Biochemist: The target is ribosome hibernation promoting factor from Gammaproteobacteria, with this sequence: MKIRISGHHVEITEGIKQSIENKFAKISKHYPSIMAIDSTITVEPHQQKLEVTTHYEGTKVTVNASDKQLYAAIAKVAKKLQVALARRKGVLSAKLNEKYVVKQSNLYQPA

The starting design is an 81-residue minibinder: PSLYEFVWSLVEIAFVTDTDDPDEIAERLIRAFVRVGGFSERTARRMVRRIREAAANPEDGSGELDVLEFIDVTVDLIAEQ

Predicted structure:
Amino acid sequence: MKIRISGHHVEITEGIKQSIENKFAKISKHYPSIMAIDSTITVEPHQQKLEVTTHYEGTKVTVNASDKQLYAAIAKVAKKLQVALARRKGVLSAKLNEKYVVKQSNLYQPA
Amino acid sequence: PSLYEFVWSLVEIAFVTDTDDPDEIAERLIRAFVRVGGFSERTARRMVRRIREAAANPEDGSGELDVLEFIDVTVDLIAEQ
């Protein structure tokens, strides 16, 4: 997985790069098919914004977060990405089916 | 609300929230278990305590519960009731 980072009105320091890589580490563990994550940081007078885009199973997933503090915005956007990917993967539906309805037999259906 | 909708509301509280204070998040989760989930306050507090214990002692050594782990723990806890 490649993590690509761009900045508007901010220099991408090693500290910023490391923070993003650390916060996205579990995403590569759970979503090994994701080839790249694109992060754009925009600094404005009153907020730090992140937009993060990736592709999962042929679908584009984009999330946004902002905060007065950059590292807080990074933490927020990483959590939002995890939620969006979990929804796309259907993890909750699969877990609920396993716990509550998976015992329904795959009975053959006569035509 | 359906169980599916309820569990997603818990995910939103835990991960998409305006606070990162773990005690405030825990109280919001307790309220959701009681008001939306229909659990007693005692049961809700016990379930949230177990979620926090799972977050403090992750089996993969990561130091925090991620969304997938949270869903897994939370659904198992609800199913135990």

Where does it sit?

Structural biologist: On a mostly helical site, where the target's hydrophobic Val83, Val91, Leu92, Leu96 and Tyr100 lie among basic residues such as Lys26, Lys95 and Lys99. The binder meets them mainly with helices 1 and 4. Every structure and outcome here is computed, and none has experimental confirmation.

Biochemist: Each round swaps binder residues in the current lead, the best design so far. True or false: Val7Leu with Val75Ile strengthens predicted binding.

Structural biologist: False; predicted binding gets far weaker. In helix 1, Leu7 reaches target Leu96 as well as Leu92. In helix 4, Ile75 loses target Lys95, as does the binder's Asp76. Despite new contacts elsewhere, the larger side chains may disturb a close fit.

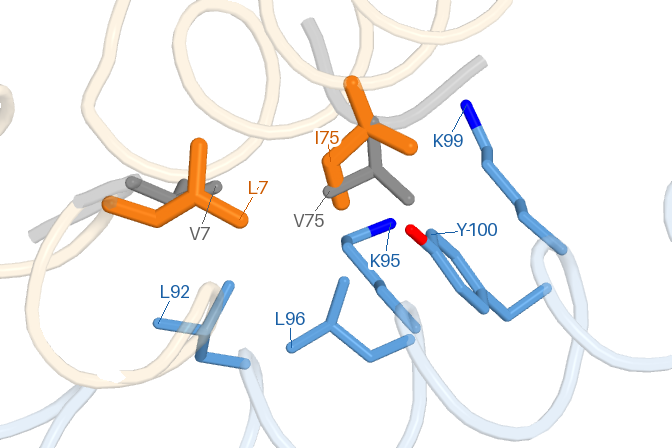
Val7Leu and Val75Ile near target Leu92, Lys95 and Leu96, with old side chains gray, new ones orange and target residues blue. Each close-up shows one of several predicted models, with close polar atoms joined by dashes; some don't hold up in repeat predictions, and the text doesn't count them.

Biochemist: Say whether Glu12Val with Glu69Arg raises modelled binding.

Structural biologist: It does, and this becomes the current lead. Glu12 in helix 1 only grazed target Arg87, and Glu69 in helix 4 brushed target Lys26. Neither replacement keeps a steady contact, though binder Glu64 gains a salt bridge to target Lys23. The benefit may be indirect, and neither swap can be singled out.

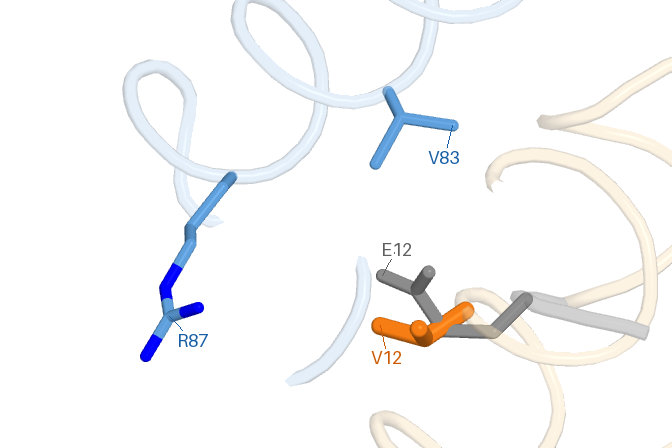
Glu12Val beside target Val83 and Arg87.

Biochemist: Is the Tyr4Glu, Val36Ala, Val67Ala variant predicted to bind better, worse or the same?

Structural biologist: Far worse. Glu4 in helix 1 still meets target Leu92 and Leu96 and adds a hydrogen bond to Ser93, but a carboxylate probably suits those leucines less than a ring. Ala67 in helix 4 loses target Val83. Position 36, in helix 2, has no lasting target contact either way.

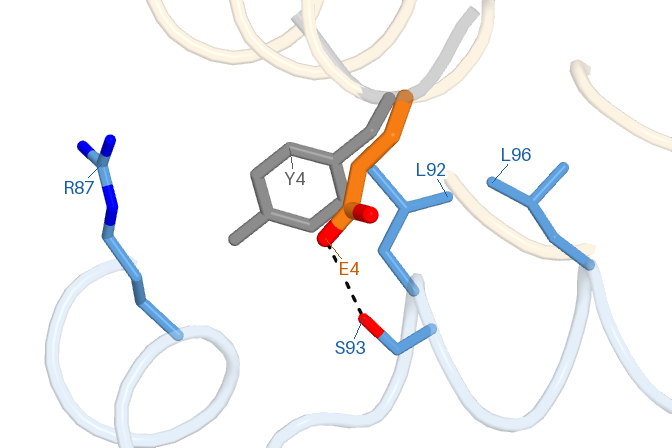
Tyr4Glu with target Leu92, Ser93 and Leu96.

Biochemist: If Tyr4Glu and Val67Ala were the only differences from the current lead, would binding remain the same?

Structural biologist: No, it is predicted to decrease. Glu4 again lies against the target leucines, and Ala67 again loses target Val83. The drop is smaller with binder Val36 retained, which suggests that this valine helps indirectly, perhaps by supporting the fold.

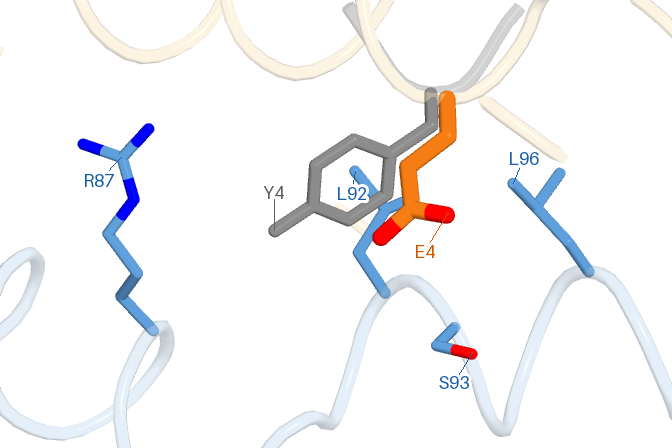
Tyr4Glu near target Arg87, Leu92 and Leu96.

Biochemist: True or false: Val11Asn with Ile71Asn strengthens binding.

Structural biologist: False; the prediction is far worse, with no reliable placement of the binder. Val11 in helix 1 touched target Val83, and Ile71 in helix 4 covered target Val91 and Leu92. Polar amides are probably costly to bury there.

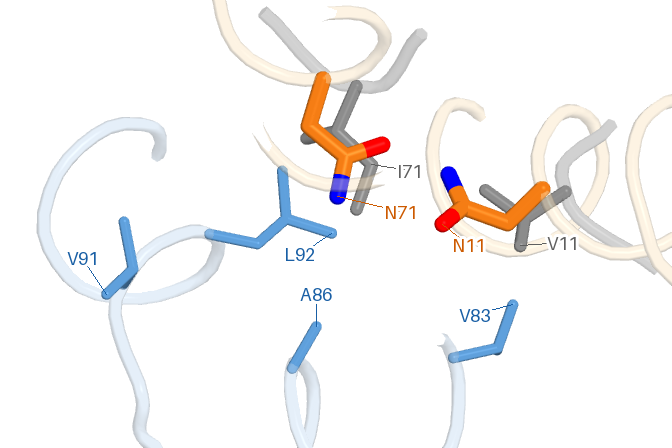
Val11Asn and Ile71Asn with target Val83, Val91 and Leu92.

Biochemist: Say whether Leu3Asp with Phe6His, both in helix 1, raises predicted binding.

Structural biologist: It doesn't; it lowers it sharply, and the docking becomes uncertain. Leu3 rested on target Leu96, Tyr100 and Asn106, a largely nonpolar patch unlikely to welcome aspartate. Phe6 had no steady target contact, so any effect there may come through the fold.

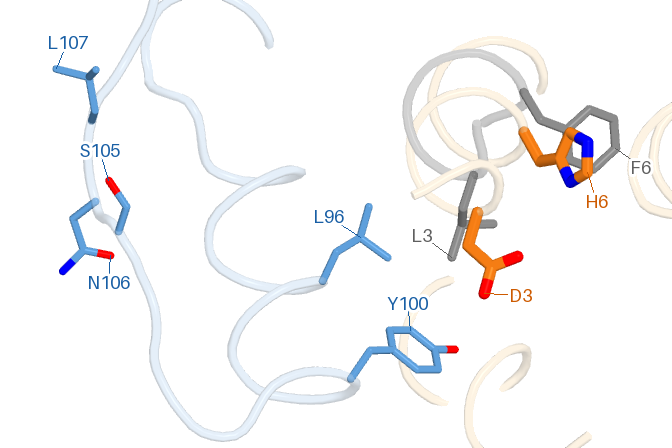
Leu3Asp and Phe6His near target Leu96, Tyr100 and Asn106.

Biochemist: Is Glu64Tyr with Asp76Val better, worse or the same for computed binding?

Structural biologist: Far worse. Loop residue Glu64 paired with target Lys23, and Asp76 in helix 4 with target Lys95 and Lys99. Now Tyr64 leans on target Gln82, and Val76 only skims target Tyr100. Removing acids from this basic surface plausibly hurts, and binder Val75 and Ala79 also lose packing.

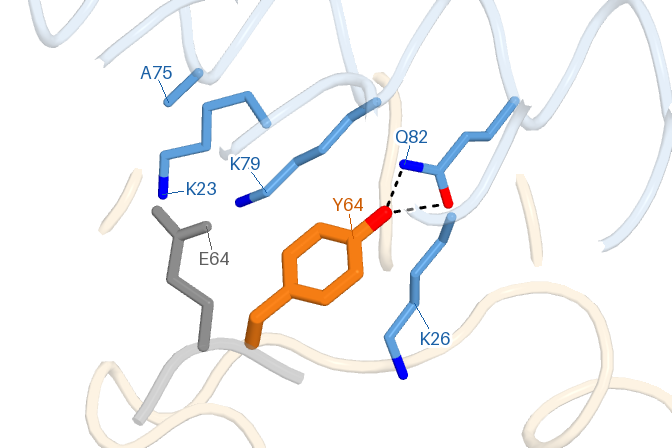
Glu64Tyr among target Lys23, Lys26 and Gln82.

Biochemist: If only Val67Ala and Leu68Tyr changed, would binding remain the same?

Structural biologist: No, it is expected to decrease. In helix 4, Tyr68 keeps the leucine's contacts with target His30 and Val91 and adds Lys89, while Ala67 gives up target Val83. Either the lost packing or the bulkier ring could be responsible.

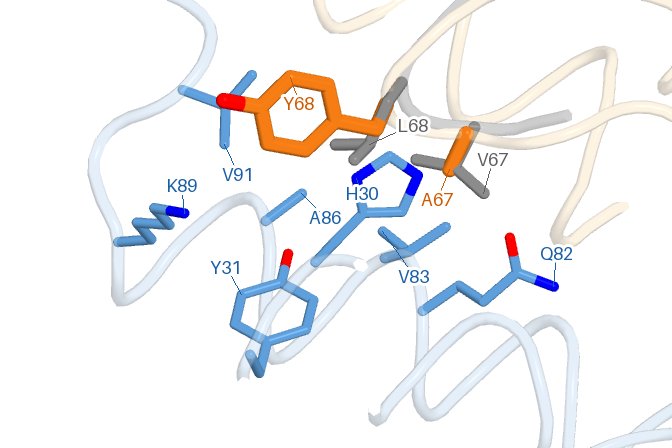
Val67Ala and Leu68Tyr with target His30, Val83, Lys89 and Val91.

Biochemist: True or false: combining Phe15Tyr, Glu64Pro and Asp72Ile strengthens binding.

Structural biologist: False; modelled binding is far weaker, and no dependable arrangement emerges. Phe15 in helix 1 lay against target Lys79 and Val83, while Glu64 and helix 4's Asp72 formed salt bridges to target Lys23 and Lys95. Losing acids may again matter, though proline also restricts the loop.

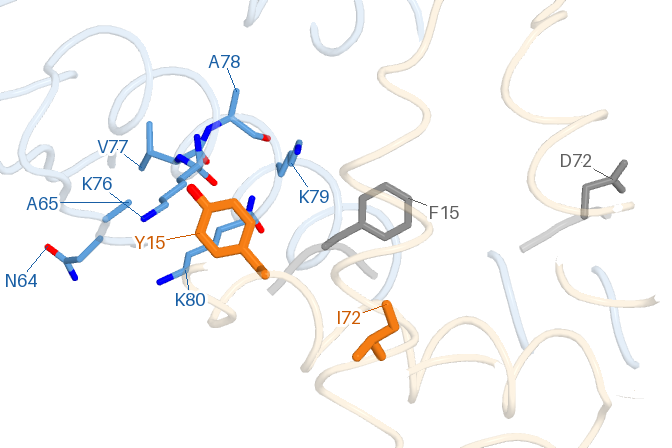
Phe15Tyr and Asp72Ile, laid onto the earlier design's pose, with target Lys76, Lys79 and Lys80.

Biochemist: Say whether Tyr4Gln with Val75Ile raises binding.

Structural biologist: It doesn't; predicted binding falls steeply. Gln4 keeps the target leucines and hydrogen bonds to target Ser93, and Ile75 adds target Leu92. Yet binder Asp76 loses its salt bridge to target Lys95, as in the other Ile75 round. Added contacts need not mean a better fit.

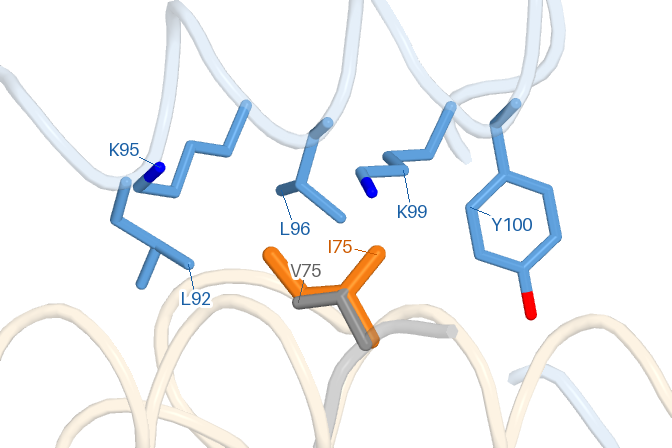
Val75Ile among target Leu92, Lys95, Leu96 and Lys99.

Biochemist: Is the Val7Ile, Phe15Tyr, Leu68Tyr variant expected to bind better, worse or the same?

Structural biologist: Worse. Ile7 and Tyr15 keep their predecessors' partners, and Tyr68 even gains packing and a hydrogen bond with target Tyr31. The contacts don't explain this decline.

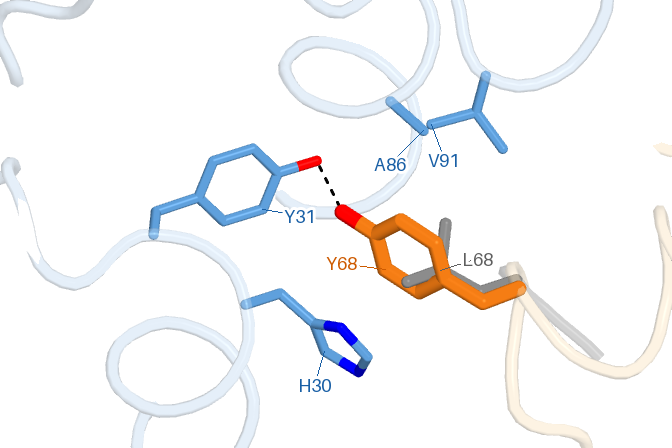
Leu68Tyr beside target His30, Tyr31 and Val91.

Biochemist: With Tyr4Leu and Val67Asn as the only differences, would binding hold steady?

Structural biologist: No, it drops greatly in the prediction, leaving the binder's position unresolved. Tyr4 covered target Leu92 and Leu96, and Val67 met target Gln82 and Val83. Leucine offers less surface than the ring, and asparagine brings polarity to a nonpolar contact; either could contribute.

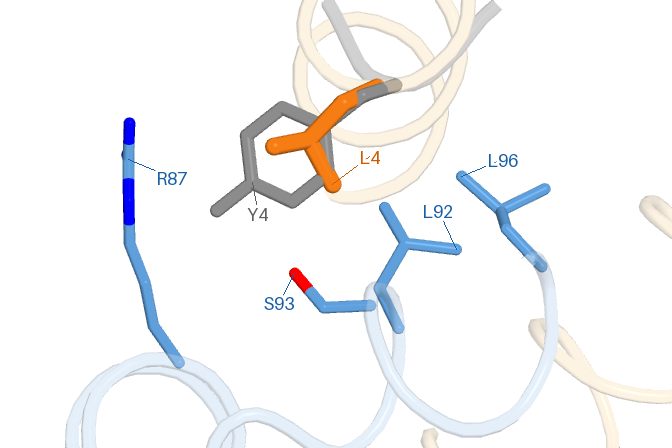
Tyr4Leu near target Leu92, Ser93 and Leu96.

Biochemist: True or false: Ser2Thr, Leu68Val and Arg69Glu together strengthen binding.

Structural biologist: True, predicted binding improves, making this the current lead. The smaller Val68 retains target His30 and Val91, the restored Glu69 forms salt bridges with target Lys26 and Lys29, and loop residue Thr2 has no steady contact. Binder Ser62 and the Glu64 backbone also hydrogen bond to target Lys26. Glu69 lacked those bridges at the start, so its new surroundings probably matter.

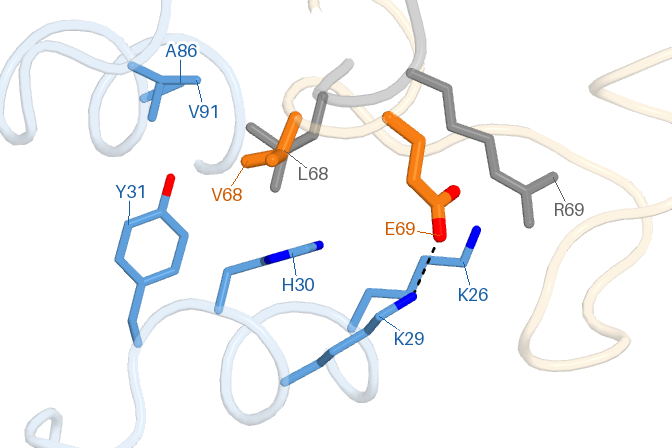
Leu68Val and Arg69Glu with target Lys26, Lys29, His30 and Val91.

Biochemist: Say whether combining Leu65Phe, Asp66Glu and Val75Ala raises computed binding.

Structural biologist: It doesn't; it lowers it greatly. In the loop, Phe65 has no stable partner, and Glu66 keeps the hydrogen bond to target His30 but stops packing against Lys26. Ala75 retains target Lys95 but loses Leu96 and Lys99, so it seems too short. Binder Glu69 also loses target Lys29.

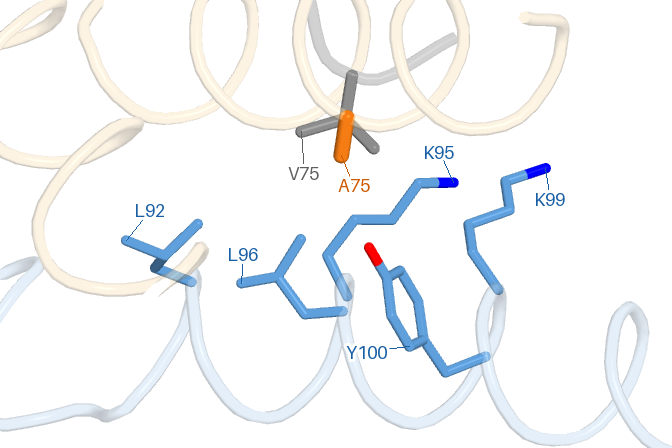
Val75Ala with target Lys95, Leu96 and Lys99.

Biochemist: Is the Trp8Phe, Ser62Thr, Ala79Lys variant better, worse or the same for predicted binding?

Structural biologist: Far worse. Trp8 in helix 1 spanned target Val83, Arg87 and Leu92, whereas the smaller Phe8 reaches only Arg87. In the loop, Thr62 loses the hydrogen bond to target Lys26. In helix 4, the new Lys79 loses alanine's contacts with target Lys99 and Tyr100, perhaps through charge repulsion.

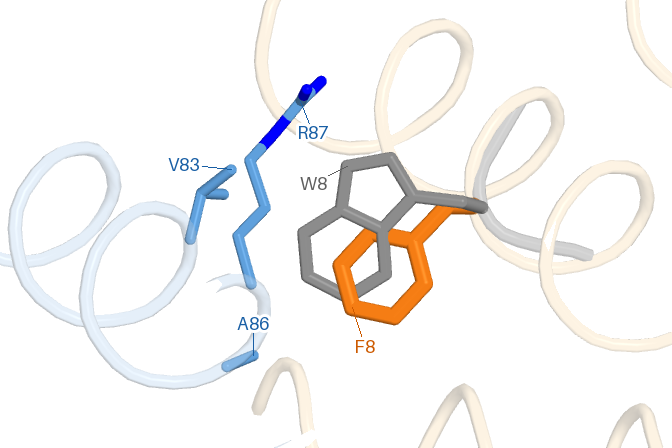
Trp8Phe, with the old binder laid onto the new pose, near target Val83, Ala86 and Arg87.

Biochemist: If Phe15Asp, Val16Ile and Asp66Tyr were the only changes, would binding stay the same?

Structural biologist: No, it is predicted to be far weaker, with no trustworthy pose. Phe15 and loop residue Val16 flanked target Val83, and Asp66 hydrogen bonded to target His30. Losing a hydrophobic ring in one place and an acid in another could undermine both patches.

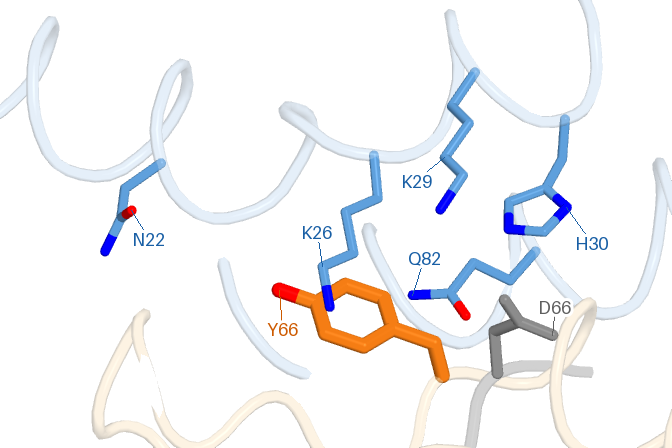
Asp66Tyr near target Lys26, Lys29 and His30.

Biochemist: True or false: Tyr4Ala with Val11Leu strengthens binding.

Structural biologist: False; computed binding gets far weaker. Ala4 scarcely reaches target Leu92 and Leu96, which tyrosine covered. Leu11 loses valine's light touch on target Val83, and binder Phe15 loses that residue too. Helix 1 appears to give up much of its hydrophobic grip.

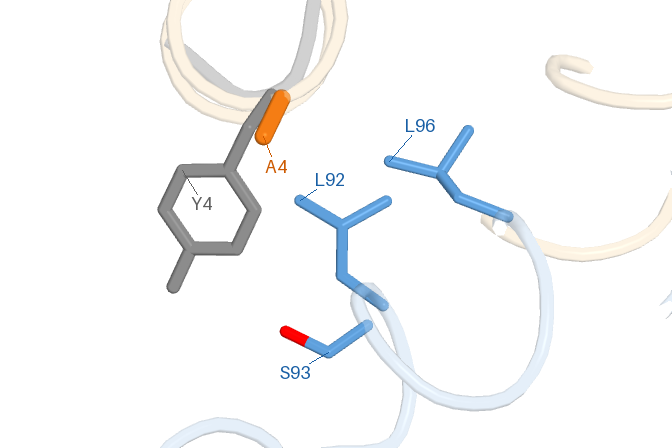
Tyr4Ala beside target Leu92, Ser93 and Leu96.

Biochemist: Say whether Leu65Met, Val67Glu and Ile71Gln together raise binding.

Structural biologist: They don't; predicted binding is far lower, and the placement is doubtful. Leu65 only grazed target Lys26, but Val67 sat against target Gln82, Val83 and Ala86, and Ile71 against target Val91, Leu92 and Lys95. Charged or polar groups probably suit that stretch poorly.

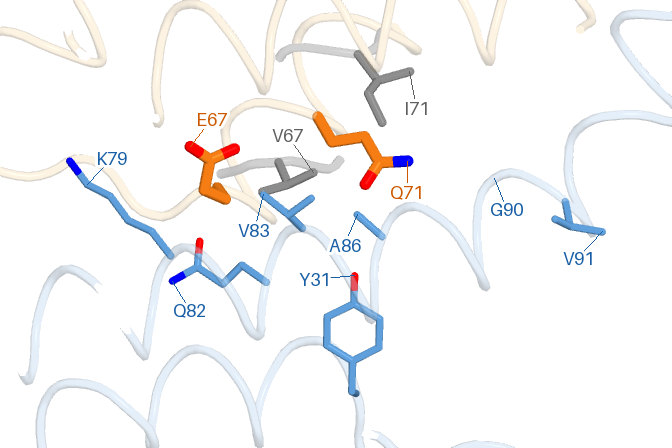
Val67Glu and Ile71Gln with target Gln82, Val83, Ala86 and Val91.

Biochemist: Is Val16Asn with Val67Ala predicted to bind better, worse or the same?

Structural biologist: About the same, so the current lead stays. Asn16 loses target Lys80 and Val83, and Ala67 keeps only target Gln82. Binder Thr17 picks up target Lys76 and Lys79, which may compensate. Alanine at 67 can therefore be tolerated in some settings.

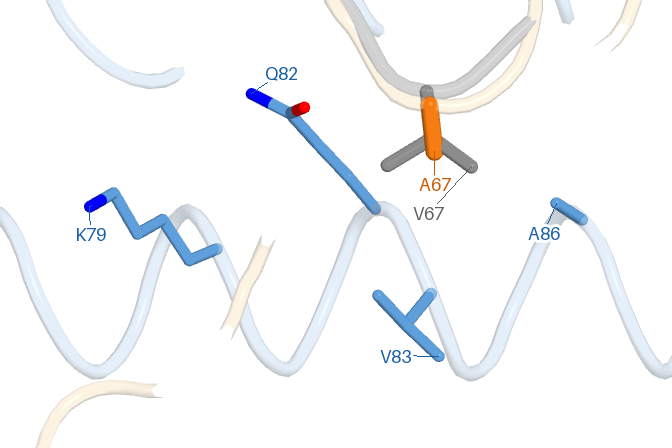
Val67Ala near target Gln82, Val83 and Ala86.

Biochemist: Which design is best overall?

Structural biologist: The lead from the Ser2Thr, Leu68Val, Arg69Glu round, predicted to bind far better than the start. With position 69 back to glutamate, its net swaps are Ser2Thr, Glu12Val and Leu68Val: PTLYEFVWSLVVIAFVTDTDDPDEIAERLIRAFVRVGGFSERTARRMVRRIREAAANPEDGSGELDVVEFIDVTVDLIAEQ

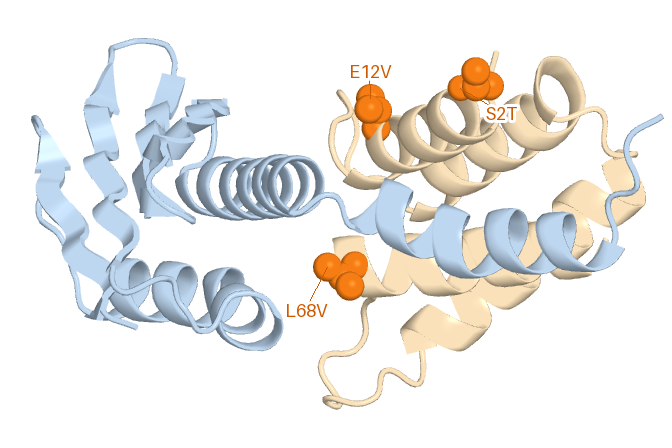
The whole final complex, target pale blue and binder pale orange, with side chains that differ from the start as orange spheres.

Biochemist: What does this target want from a binder?

Structural biologist: The predictions favor a closely fitted hydrophobic face edged with acids, though the grouped swaps make each position's role an inference. On helix 1, that means aromatic Tyr4, Trp8 and Phe15 with aliphatic Leu3 and Val7, covering target Val83, Leu92, Leu96 and Tyr100. On helix 4, it means compact, nonpolar Val67, Val68, Ile71, Val75 and Ala79.

Around that face, binder Glu69 pairs with target Lys26 and Lys29, and binder Asp72 and Asp76 engage the target's Lys95 and Lys99 patch. The binder's loop adds Asp60 and Ser62 for target Lys26, and Asp66 for target His30.

The predictions generally disfavor variants that put polar groups in the hydrophobic face, shrink the rings at binder positions 4 and 8, remove the acids at 64, 66, 72 or 76, place tyrosine at 68, or resize Val75 in either direction.